Reading side-chain swaps in a nanobody against a bacterial epimerase

The target is bacterial dTDP-4-dehydrorhamnose 3,5-epimerase: MNKEETFIKDLVVLTPDVFEDSRGYFFEGYNKNKFSALGIAIDFVQDNQSFSQKGTLRGLHYQNPPYAQTKLVRVLQGEIMDVAVDLRKDSPTYGQHFGIKLTAENKKQLLVPQGFAHGFSVLSDTAVVMYKCDQFYNKASEGGIRFDDPTLQIDWGMDLKDAIVSDKDLILPGIADCNSEF

The starting binder is a nanobody, numbered sequentially along its chain: QLQLVETGGGLVKPGGSLRLSCVVSGFNIEESAMAWVRQAPGKELEWVSTIIVSSGITYYEDSVRGRFTISTDNAKNTLYLQMSSLKPEDTAVYYCARGVLRGSARFRGPGPWGQGTQVTVSS

A model of the two together, with the target as the first chain:
Amino acid sequence: MNKEETFIKDLVVLTPDVFEDSRGYFFEGYNKNKFSALGIAIDFVQDNQSFSQKGTLRGLHYQNPPYAQTKLVRVLQGEIMDVAVDLRKDSPTYGQHFGIKLTAENKKQLLVPQGFAHGFSVLSDTAVVMYKCDQFYNKASEGGIRFDDPTLQIDWGMDLKDAIVSDKDLILPGIADCNSEF
Amino acid sequence: QLQLVETGGGLVKPGGSLRLSCVVSGFNIEESAMAWVRQAPGKELEWVSTIIVSSGITYYEDSVRGRFTISTDNAKNTLYLQMSSLKPEDTAVYYCARGVLRGSARFRGPGPWGQGTQVTVSS
Repeated sequence: MNKEETFIKDLVVLTPDVFEDSRGYFFEGYNKNKFSALGIAIDFVQDNQSFSQKGTLRGLHYQNPPYAQTKLVRVLQGEIMDVAVDLRKDSPTYGQHFGIKLTAENKKQLLVPQGFAHGFSVLSDTAVVMYKCDQFYNKASEGGIRFDDPTLQIDWGMDLKDAIVSDKDLILPGIADCNSEF
Repeated sequence: QLQLVETGGGLVKPGGSLRLSCVVSGFNIEESAMAWVRQAPGKELEWVSTIIVSSGITYYEDSVRGRFTISTDNAKNTLYLQMSSLKPEDTAVYYCARGVLRGSARFRGPGPWGQGTQVTVSS
């Protein structure tokens, strides 16, 4: 398991050690001891999975304290642009974002710490996305920022007029007006 | 009850202008994304434009960019489409809709839907 730092503190990319032979491949997507050796001491309590068609864009979502979530995001099938926005008020990278292609083929994972808004867009015909999180769902603590915020100018890897976005996500506030408490 | 009423269509010569209106009742457009879609005879629904009303961000189909302007009057709960430099290929029934971008417009959603307003561009 390799850990790569991004330019945003605590936002890291993880690449598993993959063992291949004539039958296919094997890797550990999560191993508590190996993650602890990398300095990742997170108690994940819930796994979420989604299936989405091409052009689906979900996000950007967070939960406010005390229900803030760390997410370990990976793709089981297909290809996504995965995006995290730093909402930590004291961070030198507050209001900056990072995007990365996560695919079933590259097996990369994004560890999104508490204090970030998270979303993704589906670039392949379909995608199955799974993430582990360290806090249970709490509806009252939900918040978000809109995917098309003109100050963020996030590159989702697609033309935004082609996106398939829920009614709820279409009307999320901009980063300047969101209710984040980080 | 949810209702969308489109008006402002008519017969116009190529190069002309029309302003379409969509009066909305039963929900607040400020809490929505609003769109225009159109359907020419014998053709599929075509997405035209979307406004995310709270932010004012707009999206346009390539064939209408620079000729059409989507806007709202939130006090009247009304959506507009200002059309200029009209071409015969703009001939269609125009519908307003909630919550669509081009990616979802090919699937006519659950609604609400009005009866639309006919635009005919002909010499």

Every structure and outcome here is a model's prediction, and none has been checked by experiment.

Step 1. Problem: Is the variant with Ser55 to Phe, in the binder's CDR2, a stronger binder than the starting design? Solution: No, it is predicted to be weaker. A small hydroxyl side chain gives way to a large aromatic ring, but neither design can be placed reliably on the target, so no contact explains the loss. The start remains the parent, meaning the best design so far and the one that receives the next swap.

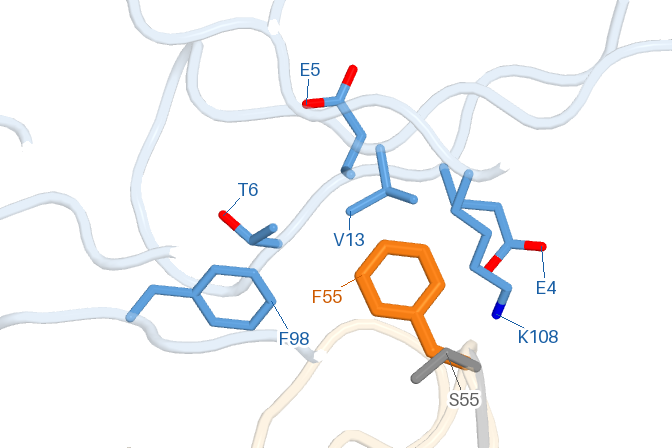
Ser55 to Phe, with the old binder overlaid on the new pose, the old side chain gray, the new one orange, and target residues including Val13 and Phe98 blue. Dashes in these pictures mark polar contacts in a single prediction; the discussion ignores those that don't recur across predictions.

Step 2. Problem: How does Gly103 to Ala, in CDR3, affect binding to the target? Solution: Unfavourably: predicted binding suffers. Alanine adds a methyl group and narrows the backbone's choice of angles. That could matter in a loop, but with no trustworthy pose before or after, it is only a guess. Gly103 stays.

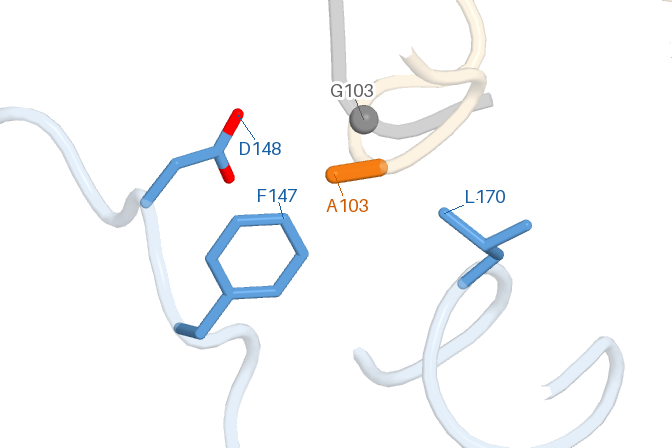
Gly103 to Ala, overlaid in the new pose, with target Phe147, Asp148 and Leu170.

Step 3. Problem: Does Leu101 to Val, in CDR3, weaken the interaction between binder and target? Solution: Yes, it weakens the modelled interaction. Valine is still hydrophobic, but it is shorter and branches next to the backbone. The docking is uncertain for both designs, so we cannot point to a lost contact.

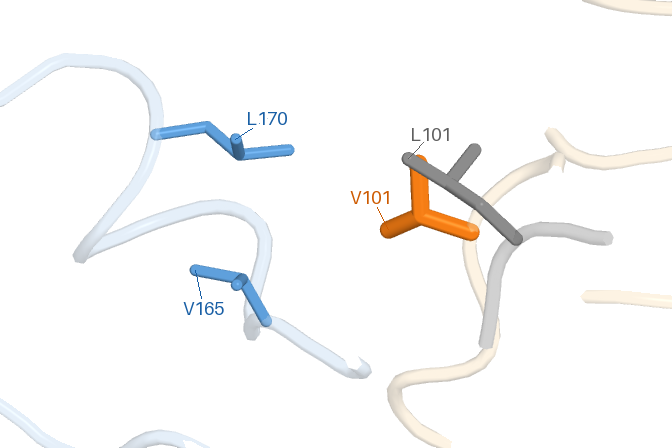
Leu101 to Val, overlaid in the new pose, with target Val165 and Leu170.

Step 4. Problem: Is the nanobody a worse binder than the parent after Leu101 to Gly? Solution: Yes, it is expected to bind worse. This swap removes the CDR3 side chain altogether, and again no dependable pose emerges. Since valine and glycine both fall short, leucine's bulk may be useful in this parent, and it is retained.

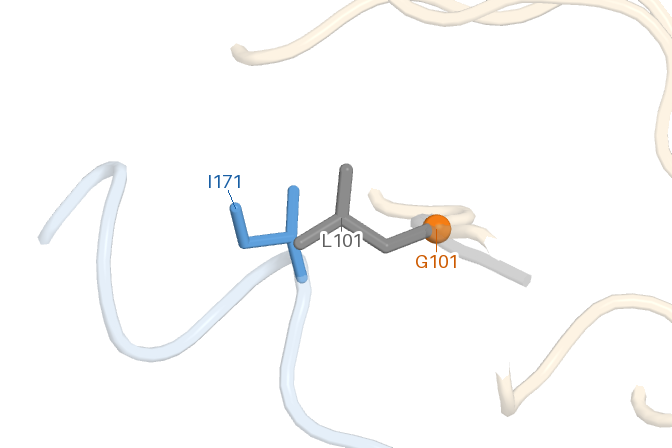
Leu101 to Gly, overlaid in the new pose, with target Ile171.

Step 5. Problem: Should a variant combining Glu31 to Phe in CDR1 with Ile57 to Thr in CDR2 bind worse than the parent? Solution: Yes, the prediction is worse. One swap trades a negative charge for an aromatic ring, and the other puts a smaller, polar residue in place of a hydrophobic one. They come together and the binding geometry is unresolved, so neither can be blamed alone. Both are dropped.

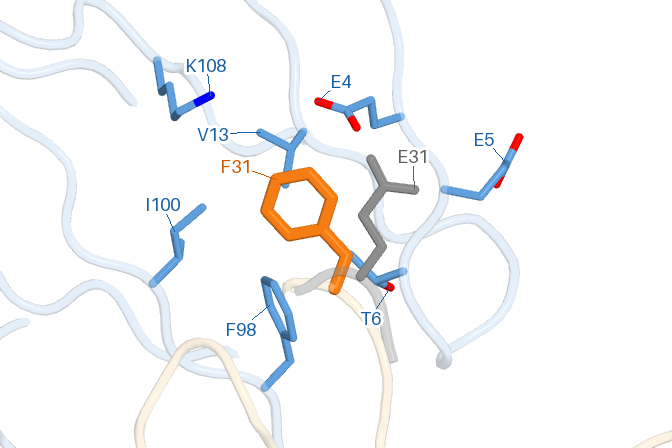
Glu31 to Phe, overlaid in the new pose, with target residues including Val13, Phe98 and Ile100.

Step 6. Problem: Is the variant with Tyr59 to Asn, in CDR2, a stronger binder than the parent? Solution: No, it is computed to be weaker. Asparagine can form hydrogen bonds but lacks tyrosine's reach and broad ring. Without a settled pose, the contacts offer no explanation. The start is still the parent.

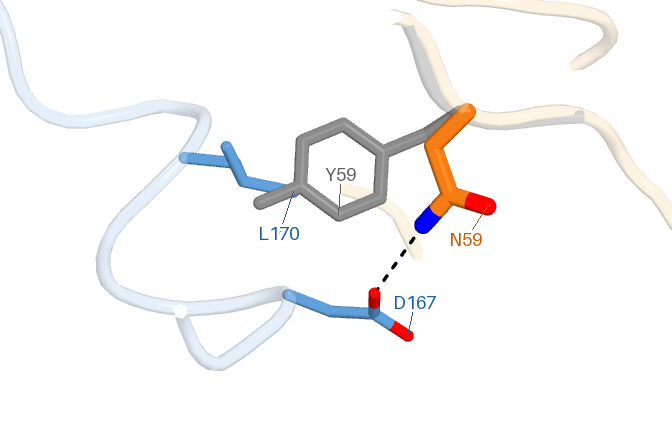
Tyr59 to Asn, overlaid in the new pose, with target Asp167 and Leu170.

Step 7. Problem: How would you characterise the effect of Ile57 to Ser, in CDR2, on binding? Solution: Favourable: predicted binding improves greatly. Where the parent has no reliable placement, the variant docks with Ser57 hydrogen bonded to target Asp148. A small hydroxyl group plausibly suits that carboxylate better than a bulky hydrocarbon does. Threonine also offers a hydroxyl in step 5, but its extra methyl or the accompanying swap may cancel any benefit. The Ser57 design becomes the parent.

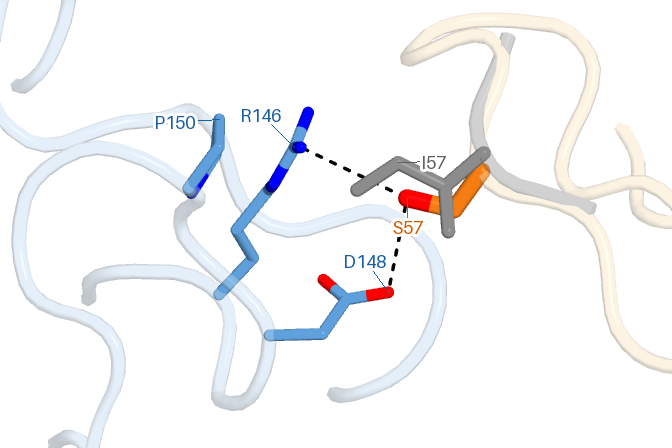
Ile57 to Ser, with target Arg146, Asp148 and Pro150.

Step 8. Problem: Does Gly99 to Glu, in CDR3, weaken the interaction? Solution: Yes, the predicted interaction is far weaker. Gly99 only grazes target Leu170, and with glutamate the binder loses its well-defined pose. A long, charged side chain is probably hard to accommodate so near a hydrophobic residue. Glycine is kept.

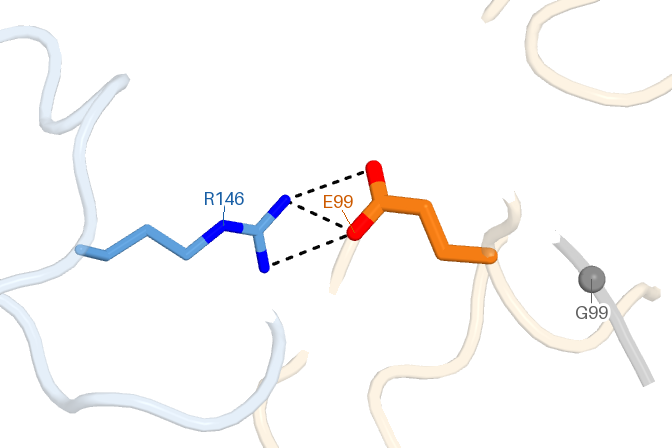
Gly99 to Glu, with target Arg146.

Step 9. Problem: Is the nanobody a worse binder than the parent after Ala33 to Met, in CDR1? Solution: Yes, it is predicted to bind much worse. Ala33 also makes only glancing contact with target Leu170, and the methionine variant cannot be placed with confidence. Methionine is chemically compatible with leucine, so size is the likelier problem: a light contact need not mean there is room to fill. Ala33 stays.

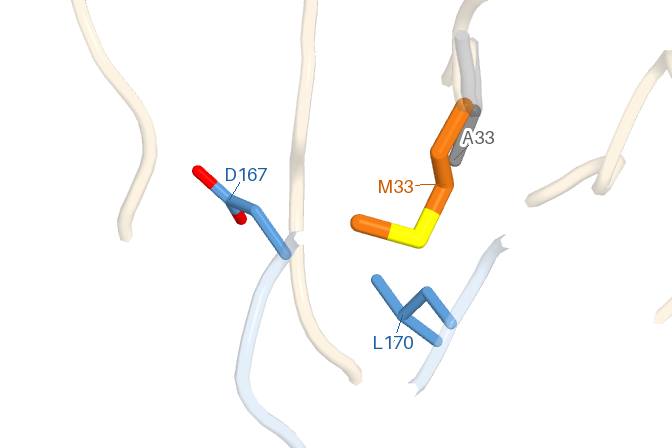
Ala33 to Met, overlaid in the parent's pose, with target Asp167 and Leu170.

Step 10. Problem: As we sort these designs, should we expect Ser57 to Ala, in CDR2, to bind worse than the parent? Solution: Yes, far worse in the model. Alanine lacks the hydroxyl that bonds to target Asp148, and the pose becomes uncertain again. This comparison suggests that being smaller than isoleucine is not enough, and that the hydrogen bond itself matters. Ser57 is retained.

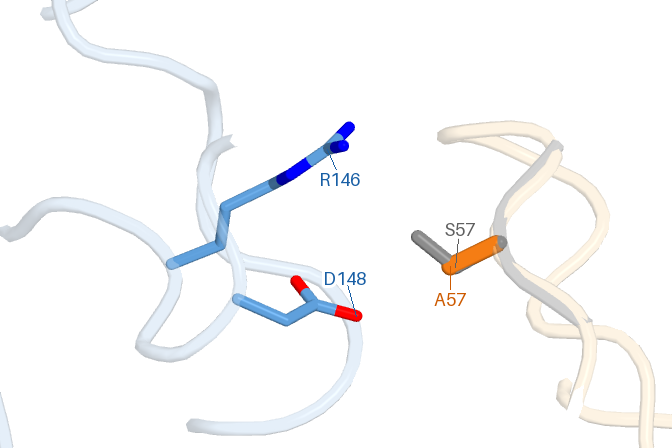
Ser57 to Ala, overlaid in the parent's pose, with target Arg146 and Asp148.

Step 11. Problem: Is the variant with Ala105 to Leu and Phe107 to Ile, both in CDR3, a stronger binder than the parent? Solution: Yes, it is predicted to be stronger. Position 105 makes no lasting contact with the target in either form. Phe107 rests against polar target Gln53, whereas Ile107 lies against target Ile164, a natural partner for an aliphatic side chain. Elsewhere, binder Ile52 gains packing with target Phe147, while binder Leu101 loses its packing with target Leu170. Better hydrophobic matching may explain the gain, but neither swap is tested alone. Both pass into the new parent.

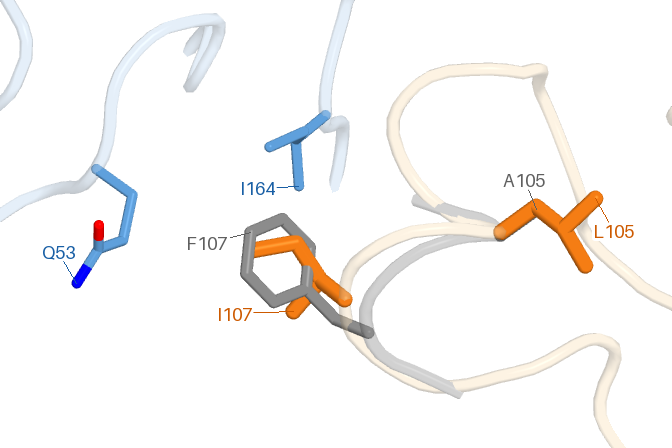
Phe107 to Ile and Ala105 to Leu, with target Gln53 and Ile164.

Step 12. Problem: What is the effect of Ile52 to Gln, in CDR2, on binding to the target? Solution: Unfavourable: computed binding suffers badly. Ile52 nestles against target Phe147 and Leu170, while the glutamine variant has no dependable pose. A flexible, polar amide is presumably a poor substitute on this greasy patch. Isoleucine stays.

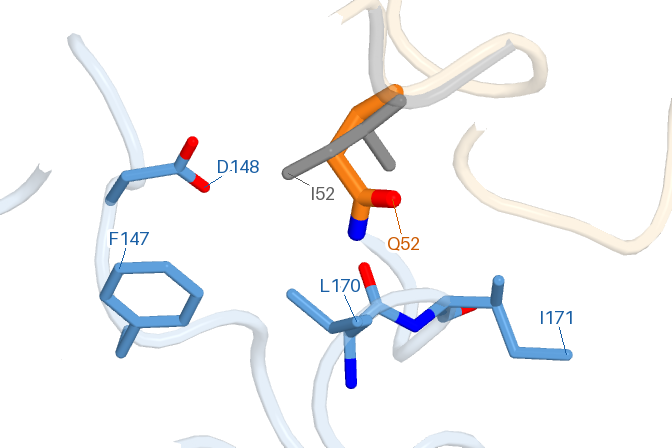
Ile52 to Gln, overlaid in the parent's pose, with target Phe147, Asp148, Leu170 and Ile171.

Step 13. Problem: Does Ser104 to His, in CDR3, weaken the interaction? Solution: No, the modelled interaction tightens. Serine merely brushes target Ala163, Ile164 and Val165. Histidine packs against Ile164 and Val165 and forms a hydrogen bond to the Val165 backbone. Its ring seems to supply both a surface for the hydrophobic side chains and a nitrogen within reach of the main chain. His104 is carried forward in the new parent.

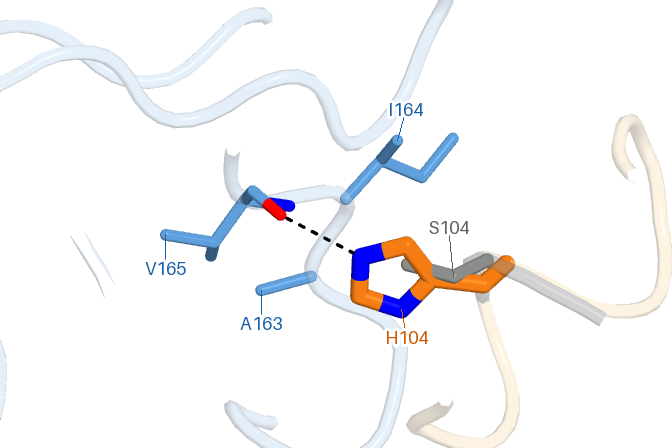
Ser104 to His, with target Ala163, Ile164 and Val165.

Step 14. Problem: Is the nanobody a worse binder than the parent after Ser54 to Ile, in CDR2? Solution: No, it is predicted to bind about the same. Serine skims target Ile171, and isoleucine sits more fully against it. The added hydrophobic contact brings no clear advantage, for reasons the contacts do not reveal. The parent keeps Ser54.

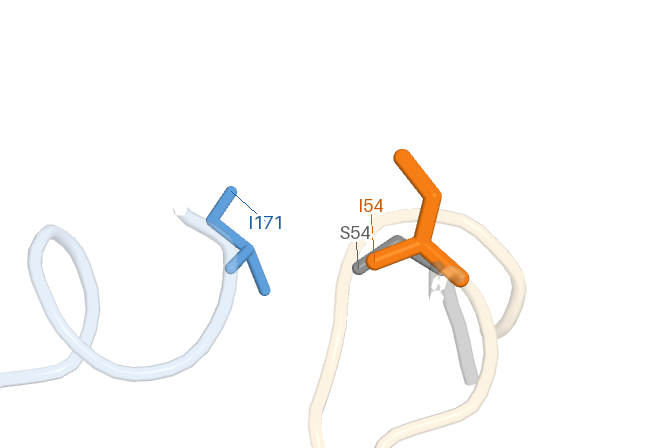
Ser54 to Ile, with target Ile171.

Step 15. Problem: Should a variant with Ser55 to Thr in CDR2 and His104 to Tyr in CDR3 bind worse than the parent? Solution: Yes, it is expected to bind far worse. Thr55 leans on target Arg146 as serine does, and binder Tyr59 gains packing with target Asp148. Tyr104 still covers target Ile164 and Val165, but the hydrogen bond to the Val165 backbone is gone. That loss is a plausible cause, although a cost from threonine cannot be excluded. Neither swap is kept.

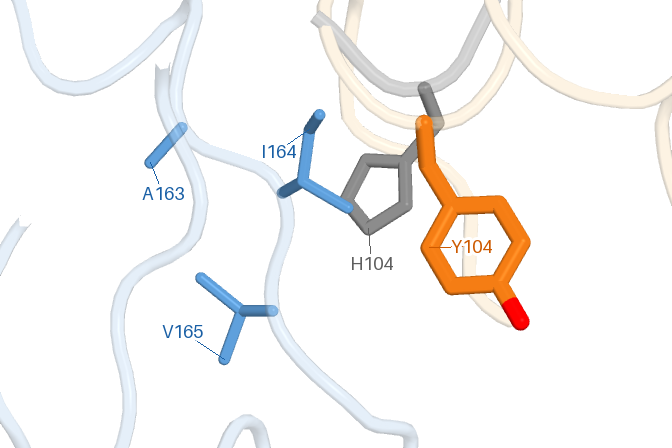
His104 to Tyr, with target Ala163, Ile164 and Val165.

The best design overall comes from step 13 and carries Ile57 to Ser, Ser104 to His, Ala105 to Leu and Phe107 to Ile. Its interface is modelled with confidence, and it is predicted to bind far better than the start.

Its sequence is: QLQLVETGGGLVKPGGSLRLSCVVSGFNIEESAMAWVRQAPGKELEWVSTIIVSSGSTYYEDSVRGRFTISTDNAKNTLYLQMSSLKPEDTAVYYCARGVLRGHLRIRGPGPWGQGTQVTVSS

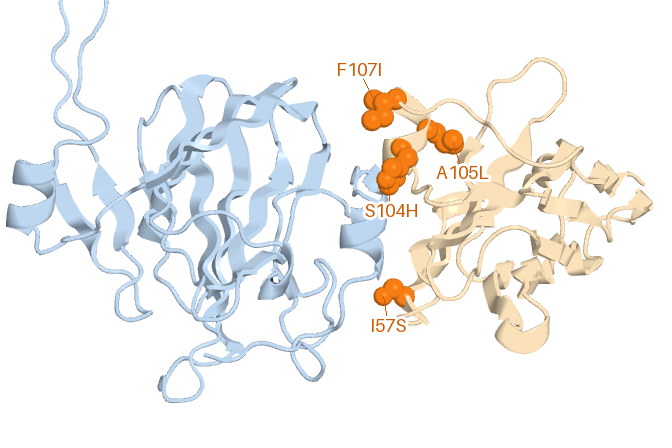
The whole final complex, with the target pale blue, the binder pale orange, and side chains that differ from the start as orange spheres.

What, then, does this target want from a binder? In CDR2, the predictions favour a small hydroxyl side chain at position 57, where serine hydrogen bonds to target Arg146 and Asp148 in the final model. They also favour hydrophobic Ile52 against target Phe147 and Leu170. Nearby, binder Ser55 rests on target Arg146, and binder Tyr59 bonds to target Asp148 while lying against Leu160 and Lys161.

In CDR3, they favour histidine at 104, which combines packing with a bond to the target backbone, and Ile107 against target Ile164, supported only in company with Leu105. Binder Arg102 and Gly103 make main-chain hydrogen bonds with target Lys161. Arg102 also forms a salt bridge with target Asp162, despite sitting near the like charge of Lys161, and binder Arg106 bonds to the backbone of target Lys54. From the framework, Trp47 packs against target Lys161 and Asp62 pairs with its charge, though no swap tests these residues or the arginines.

The predictions argue against isoleucine or alanine at binder position 57, a polar amide at 52, bulk at 33, a long acidic side chain at 99, and Thr55 combined with Tyr104. Extra hydrophobic contact at 54 earns no clear predicted gain, so the better guide appears to be how well each side chain's size and hydrogen bonding match the surface it faces.